# An antibody Fv against a HicB family protein

A lone tryptophan, carried on a helix, is the landmark of this site on a HicB family protein from the Parcubacteria group. The surrounding surface of helices, strands and loops mixes nonpolar and charged side chains.

Target sequence: MMYNFATIITKEGRWYVARAVELGVVSQGRNVKDAKENLREAVELFLEDNPRWKKMAPRHVPLITTLKLQRV

Starting Fv: VH: EVQLQQPGPVLVKPGASVRMSCKASGYTLTYATYNWVKQSHGKSLEWIGIIGELLGLTKYNQKFKGKATLTVDTSSSTAYMELNSLTSEDSAVYYCTRHEFDIFTLIPYDYWGQGTSVTVSS VL: DVVLTQTPLSLPVNIGDQASISCKSTKSDPKYDRIMVRDWYLQKPGQSPQLLIYLDSNRASGVPDRFSGSGSGTDFTLKISRVEAEDLGVYYCFQSPLSNTFGSGTKLEIK

Predicted complex (target, then binder):
């Protein structure tokens, strides 16, 4: 069963910073993919000792995304 | 502009429990977590644990599992820490911190209470 | 457990001096080093700690640009380009999110 945590990724200097804002867990990577994977690992370890989240009812996490328009 | 209010000094006996509050005021609507930090006299800071305001999910320093219990009451904007089975080694100043992340400005903020001094004496 | 060692433990300076504080993890684990981040805090005499640097090198809101953080792997540095009287106190590094650990502290004091 999948459970979603809200995540914000920003570029801060030379790093991409990924934040699981509901948990206060943060990690970073050289690109978006690496930042997300590092965050996933950090969140899994953060939740390792807290089984409560496995029984929480599924919830809708808001989706914020970008809309790209071509200039050329 | 966010302020965290913690209670003043507490004197307790060995074996007792104490529950400390950390009341936030002046905060904005954002994602927030509370951390608790111990500072024994003449020693460095020790991280106790974190609790998320929205989901109530926690992580504890292994040293404090079974010793500390973190809760949050979102309706009153107050975080709590309970310490049980107190000994003289629990005598310390206990800080709460509130970490806020503003999803619109992308700026993190870190606020600290003034600390609660706990003295355990027989 | 991962231990953060700060050097020096005491750093006497004159106002206007440059200061440099080191924070090193005593255990090297490439997996944890890849995902861990470091923050820096200042605790002025009689006050609560305050955040100076987050995520290795970002200055917190209101922190002057004379403070800078850098480093990689297990070795991190906080630098103060010109020490002012308000900078005196104890500096702590902090590592998260897997090993939530404060360093041993470095006391910045007047010679």
């Amino acid at each position: 069963m999948m459970y979603n945590f809200a995540t914000i990724i920003t570029k801060e200097g030379r790093w991409y910073v990924a934040r699981a804002v509901e948990l206060g867990v943060v990690s970073q990577g050289r690109n978006v993919k690496d930042a997300k994977e590092n965050l996933r690992e950090a969140v899994e370890l953060f939740l390792e000792d807290n089984p409560r989240w496995k029984k929480m009812a599924p919830r809708h996490v808001p989706l914020i995304t970008t809309l790209k328009l071509q200039r050329v | 502009e966010v302020q965290l209010q913690q209670p003043g000094p507490v004197l307790v006996k060995p074996g007792a429990s104490v529950r400390m509050s950390c009341k936030a005021s002046g905060y904005t609507l954002t994602y927030a977590t509370y951390n608790w930090v111990k500072q024994s006299h003449g020693k460095s800071l020790e991280w106790i644990g974190i609790i998320g305001e929205l989901l109530g999910l926690t992580k504890y320093n292994q040293k404090f599992k079974g010793k500390a219990t973190l809760t949050v009451d979102t309706s009153s904007s107050t975080a709590y820490m309970e310490l049980n089975s107190l000994t003289s080694e629990d005598s310390a100043v206990y800080y709460c911190t509130r970490h806020e992340f503003d999803i619109f400005t992308l700026i993190p903020y870190d606020y600290w209470g003034q600390g609660t001094s706990v003295t355990v004496s027989s | 457990d991962v231990v953060l060692t700060q050097t020096p433990l005491s750093l006497p300076v004159n106002i206007g001096d440059q200061a440099s504080i080191s924070c090193k993890s005593t255990k090297s684990d490439p997996k944890y080093d890849r995902i861990m981040v470091r923050d820096w805090y200042l605790q002025k005499p009689g006050q609560s700690p305050q955040l100076l640097i987050y995520l290795d090198s970002n200055r917190a809101s209101g922190v002057p640009d004379r403070f800078s953080g850098s480093g990689s792997g297990t070795d991190f540095t906080l630098k103060i380009s010109r020490v002012e009287a308000e900078d005196l106190g104890v500096y702590y590094c902090f590592q998260s999110p897997l090993s939530n650990t404060f360093g041993s502290g470095t006391k910045l004091e007047i010679k």

All structures and outcomes here were computed, not measured. Numbering is sequential along each chain; antibody residues are marked VH or VL, and unmarked residues belong to the target. Each variant was built on the current lead, initially the starting Fv, and its mutations were kept only if it surpassed that lead.

## The strands and their neighboring loop

The first variant combined VH Y31H, VH F101M and VL V37Y. VH Y31 lay against V21 and E22, VH F101 covered I8, R19 and V21, and VL V37 grazed V26 and Q28. Predicted engagement with the target faded. No reliable binding geometry emerged, so the responsible mutation could not be identified.

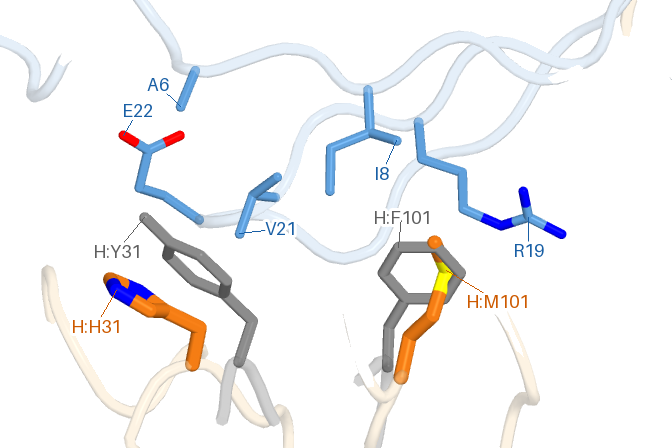
VH F101M and VH Y31H near I8, R19, V21 and E22, with old side chains gray, new ones orange and target residues blue. Throughout, dashed lines are the polar contacts of just the one model drawn; the text follows the consensus of the predictions, so the two can differ.

VH I103V, VL D56L and VL L98V altered residues that touched I8, hydrogen-bonded to Q28, and met A42 and L45, respectively. Modeled recognition was intact. The valines kept I8 and L45, while VL L56 found no stable partner, suggesting that the Q28 bond was dispensable.

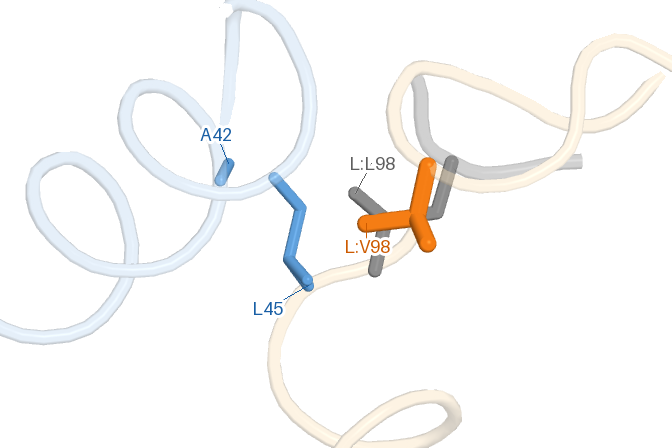
VL L98V beside A42 and L45.

VH G52D and VL K31V replaced a CDR-H2 glycine that brushed E22 and a CDR-L1 lysine resting against E41. The pair was predicted to leave the Fv binding less tightly. The complex could not be modeled with confidence. Placing a carboxylate near E22 may have been repulsive, although neither mutation was tested alone.

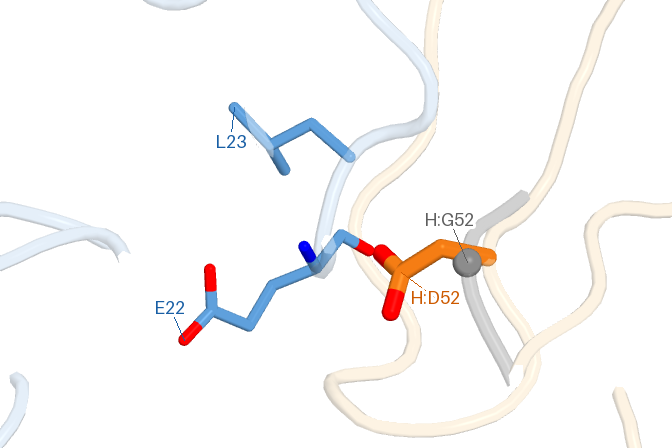
VH G52D near E22 and L23.

VH I50L and VH L106P changed the residues lying against F46 and T10. Here computed binding held steady. VH L50 retained F46, and the proline kept T10, reached E12 and made a backbone hydrogen bond to R19. Losses elsewhere, at F5, E22 and L23, may have offset these gains.

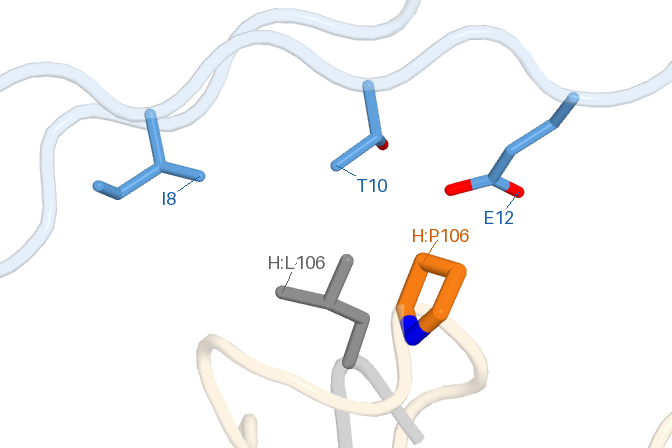
VH L106P beside I8, T10 and E12.

## The helical face and its margins

VL P30L changed a CDR-L1 proline with no lasting target contact. In the model, binding appeared unaffected. The leucine also had no partner, which probably explained the indifference.

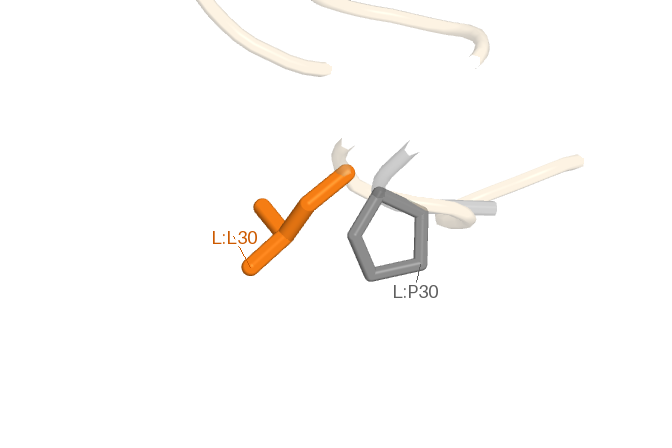
VL P30L, with no target residue close enough to draw.

VH I50L returned with VL Y32N and VL P97V. The original residues touched F46, skimmed L45 and lay against V25, respectively. This variant matched the current lead in predicted binding. VH L50 held F46, VL N32 had no steady contact and VL V97 met A42, apparently trading one nonpolar contact for another.

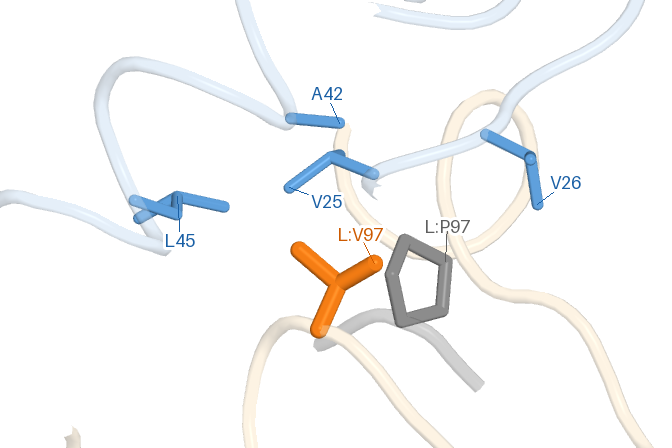
VL P97V among V25, V26, A42 and L45.

VH L55F, VL I35V and VL Y54N came next. VH L55 contacted F5, E22 and M56 and made a backbone hydrogen bond to R52. VL I35 met N38 and E41, its backbone bonded to S27, and framework VL Y54 grazed E12 and R19. Engagement was expected to remain steady. The phenylalanine added L23 and R59 but lost the R52 bond, VL V35 lost E41, and VL N54 only brushed R19. Gains and losses plausibly canceled.

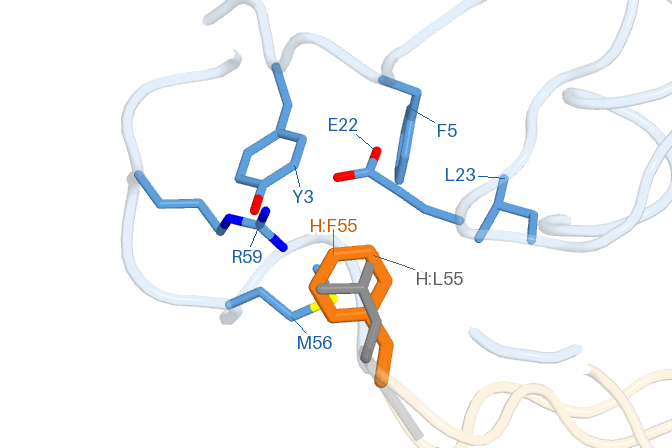
VH L55F near F5, E22, L23, M56 and R59.

VH Y31H, at the V21 and E22 contact, was paired with VH K59I, whose lysine lay against F46. Predicted recognition was poorer, and no dependable complex was obtained. VH H31 had now appeared in two weaker variants, making it suspect, but the lysine's removal could also have mattered.

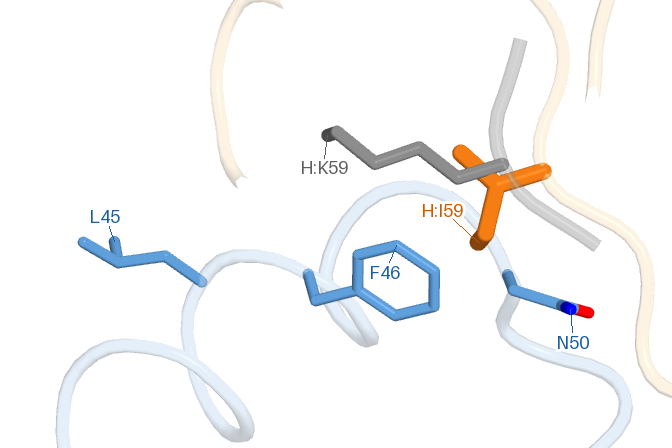
VH K59I near L45, F46 and N50.

## Polar contacts at Q28 and E41

VL D56I replaced the CDR-L2 aspartate that hydrogen-bonded to Q28. By prediction, it left the Fv binding just as tightly. The isoleucine merely skimmed Q28, and VH K59 gained a salt bridge to D49. Either that compensated or the original bond was worth little, as is common where water competes.

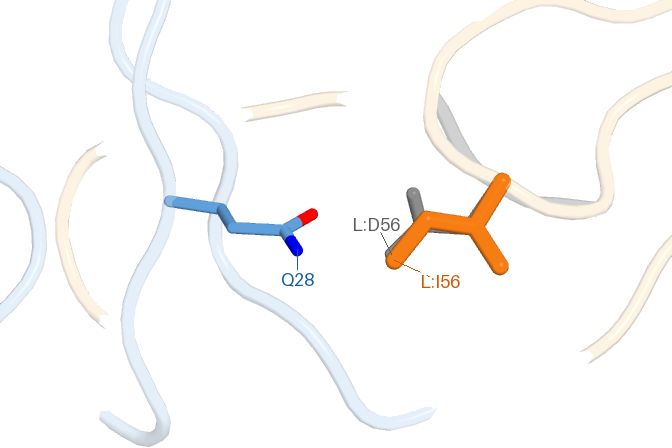
VL D56I beside Q28.

VL K31Y exchanged the lysine resting against E41. Here too, modeled binding stayed level. The tyrosine kept the contact and hydrogen-bonded to E41, suggesting that this position did not need a positive charge.

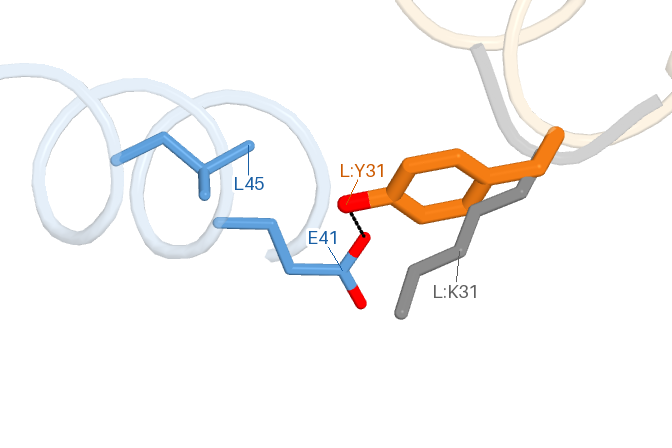
VL K31Y near E41 and L45.

## The patch around E22 and M56

VH L55V shortened the leucine touching F5, E22 and M56, while VL D56L again replaced the hydrogen-bond partner of Q28. Binding appeared unchanged in the model. The valine lost F5 but retained E22, M56 and the backbone bond to R52, and VL L56 had no stable contact. A smaller nonpolar group seemed sufficient at VH 55.

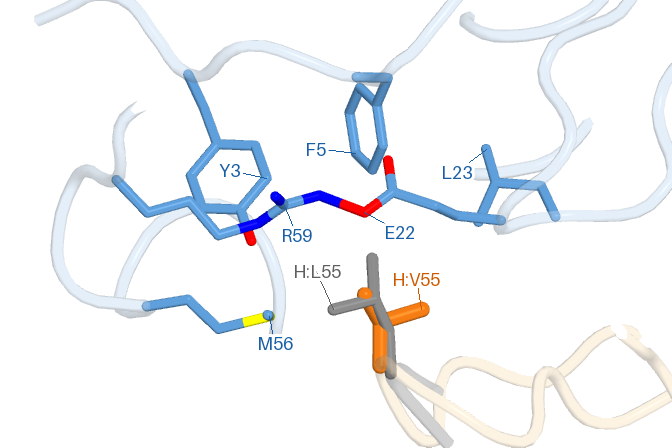
VH L55V near F5, E22 and M56.

VH Y31L and VH L55G changed both residues flanking E22, which also touched V21, and F5 and M56, respectively. VL Y54F accompanied them at the fringe of E12 and R19. The set fell below the current lead in predicted binding and gave no credible docked structure. Glycine would strip nonpolar surface and loosen CDR-H2, a possible but unisolated cause.

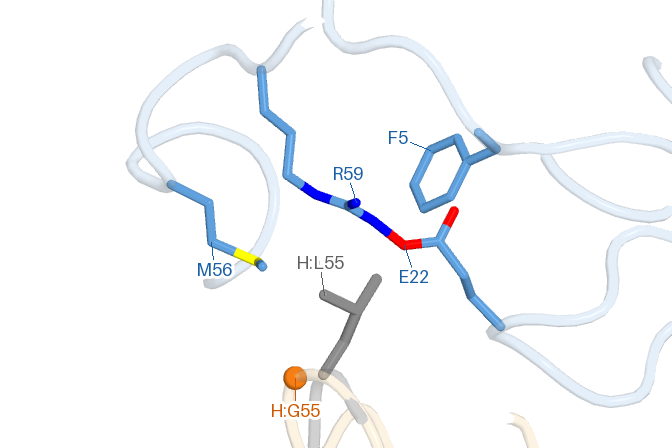
VH L55G near F5, E22, M56 and R59.

VH Y31A removed the ring from V21 and E22, while VH G56Q and VL V37L changed residues that only grazed R52, and V26 and Q28, respectively. Computed engagement remained steady. VH A31 kept V21, VH Q56 found no partner, and VL L37 settled against V26 and Q28. A ring at VH 31 was thus not essential in this combination, though the leucine may have compensated.

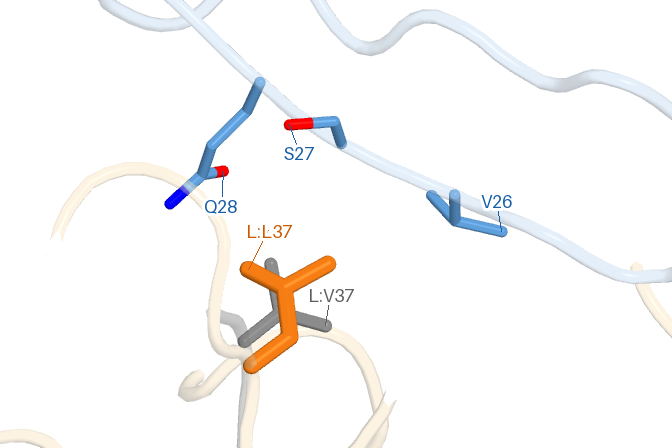
VL V37L beside V26, S27 and Q28.

VH L55E and VH K59Y replaced the leucine at F5, E22 and M56 and the lysine at F46. Recognition was predicted to be poorer, with no trustworthy arrangement of the complex. A glutamate would probably suit neither the nonpolar patch nor E22, but this was also the second weaker variant lacking VH K59.

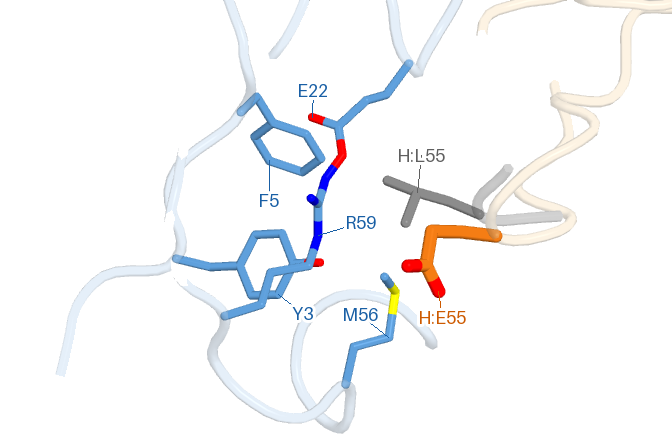
VH L55E near F5, E22, M56 and R59.

VH Y31F, VH G52A and VL V37L altered the tyrosine at V21 and E22, the glycine brushing E22, and the valine at the edge of V26 and Q28. The combination was predicted to leave the Fv binding more tightly and became the current lead. VH F31 preserved the tyrosine's contacts, VH A52 reached L23, and VL L37 fitted against V26 and Q28. Modest additions of nonpolar surface probably helped, though no single mutation could be credited.

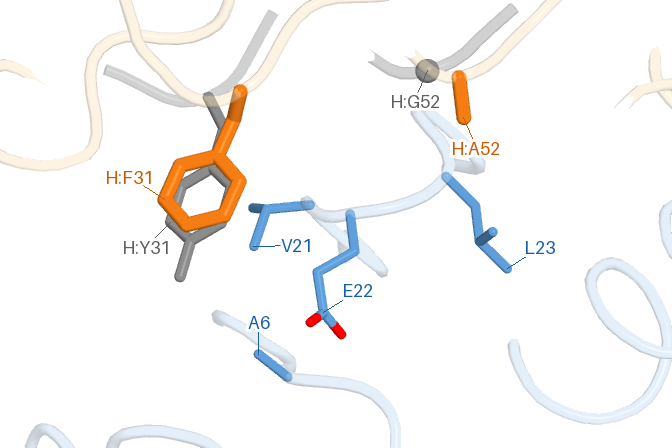
VH Y31F and VH G52A near V21, E22 and L23.

## Around R19, W53 and E12

VH P108D changed a CDR-H3 proline that lay just within reach of R19. Here modeled binding rose, and the mutation joined the current lead. The aspartate formed a salt bridge with R19, which likely outweighed the loss of a hydrogen bond between VH T58 and N50.

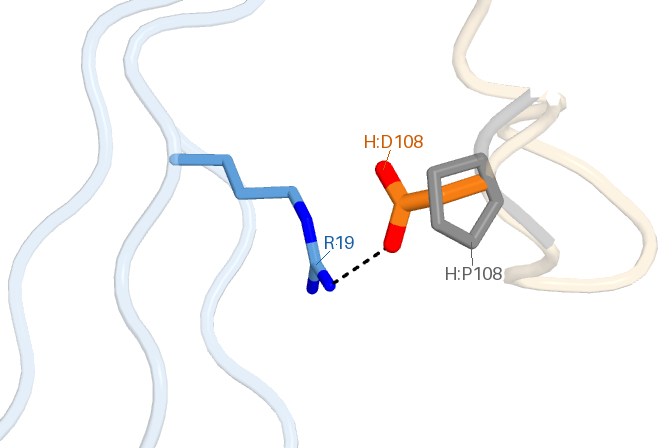
VH P108D beside R19.

VH L57Y enlarged the CDR-H2 leucine nestled against L23, W53 and M56. In the model it impaired binding and was dropped. The tyrosine kept L23 and W53 and reached F46, N50 and R52, but lost M56. Meanwhile VH I50 lost F46, and VH L55 lost F5 and M56. The ring apparently gained its contacts by displacing its neighbors.

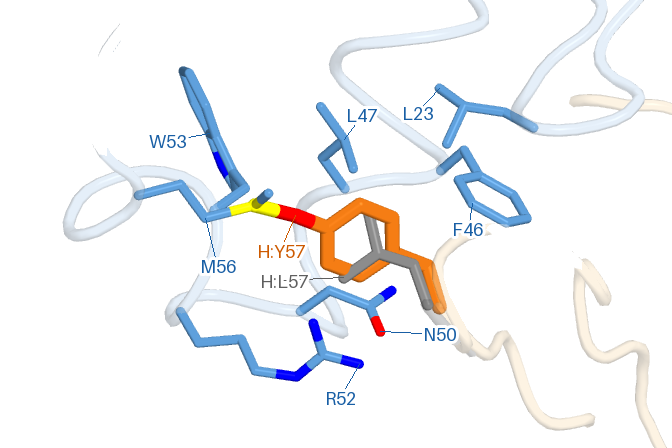
VH L57Y among L23, F46, N50, R52, W53 and M56.

VL N58K and VL L98V replaced a CDR-L2 asparagine grazing E12 and a CDR-L3 leucine touching L45. This variant outperformed the current lead in predicted binding, and both mutations were kept. The lysine formed a salt bridge with E12, despite approaching the like charge of R19, and the valine retained L45. The new ion pair was the likelier cause, although it was not tested alone.

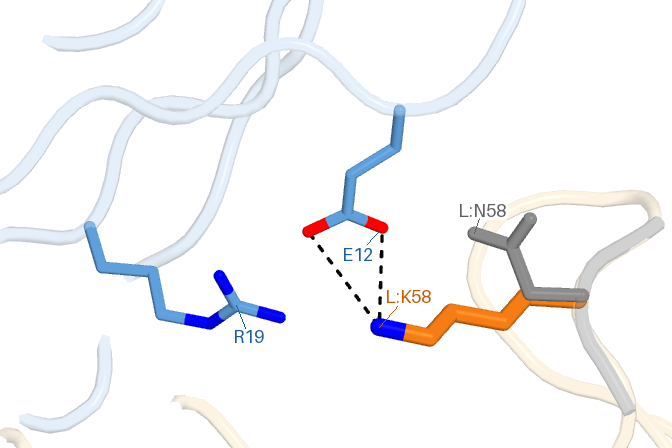
VL N58K near E12 and R19.

## What the site favors

The best design carried VH Y31F, G52A and P108D with VL V37L, N58K and L98V. Its predicted binding was far better than that of the starting Fv, and its interface was modeled with moderate confidence.

Final Fv: VH: EVQLQQPGPVLVKPGASVRMSCKASGYTLTFATYNWVKQSHGKSLEWIGIIAELLGLTKYNQKFKGKATLTVDTSSSTAYMELNSLTSEDSAVYYCTRHEFDIFTLIDYDYWGQGTSVTVSS VL: DVVLTQTPLSLPVNIGDQASISCKSTKSDPKYDRIMLRDWYLQKPGQSPQLLIYLDSKRASGVPDRFSGSGSGTDFTLKISRVEAEDLGVYYCFQSPVSNTFGSGTKLEIK

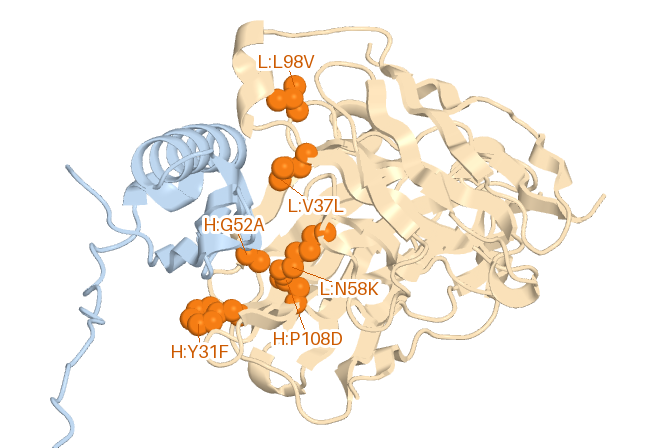
The final complex, with the target pale blue, the Fv pale orange and side chains differing from the start as orange spheres.

The predictions favored a nonpolar core, with VH F31 and F101 over V21, VH A52 against L23, and aliphatic residues at VH 50, 55 and 57 covering F46, M56 and W53. VL L55 and L37 covered the strands at V17, V26 and Q28, while VL P97 and V98 met L45.

Around that core, they favored complementary charges. An aspartate at VH 108, facing R19, was the only gain traced to a single mutation. VL K58 answered E12, and the retained VL R34, VH K59 and VH K65 paired with the acidic residues E41, E48 and D49.

The clearest thing to avoid was tyrosine at VH 57. With less certainty, since each came in combination, the predictions disfavored acids near E22 at VH 52 or 55, glycine at VH 55, histidine or leucine at VH 31, and removal of VH K59. Extra contacts alone were a poor guide, and a new side chain seemed most useful when it suited its partner without dislodging its neighbors.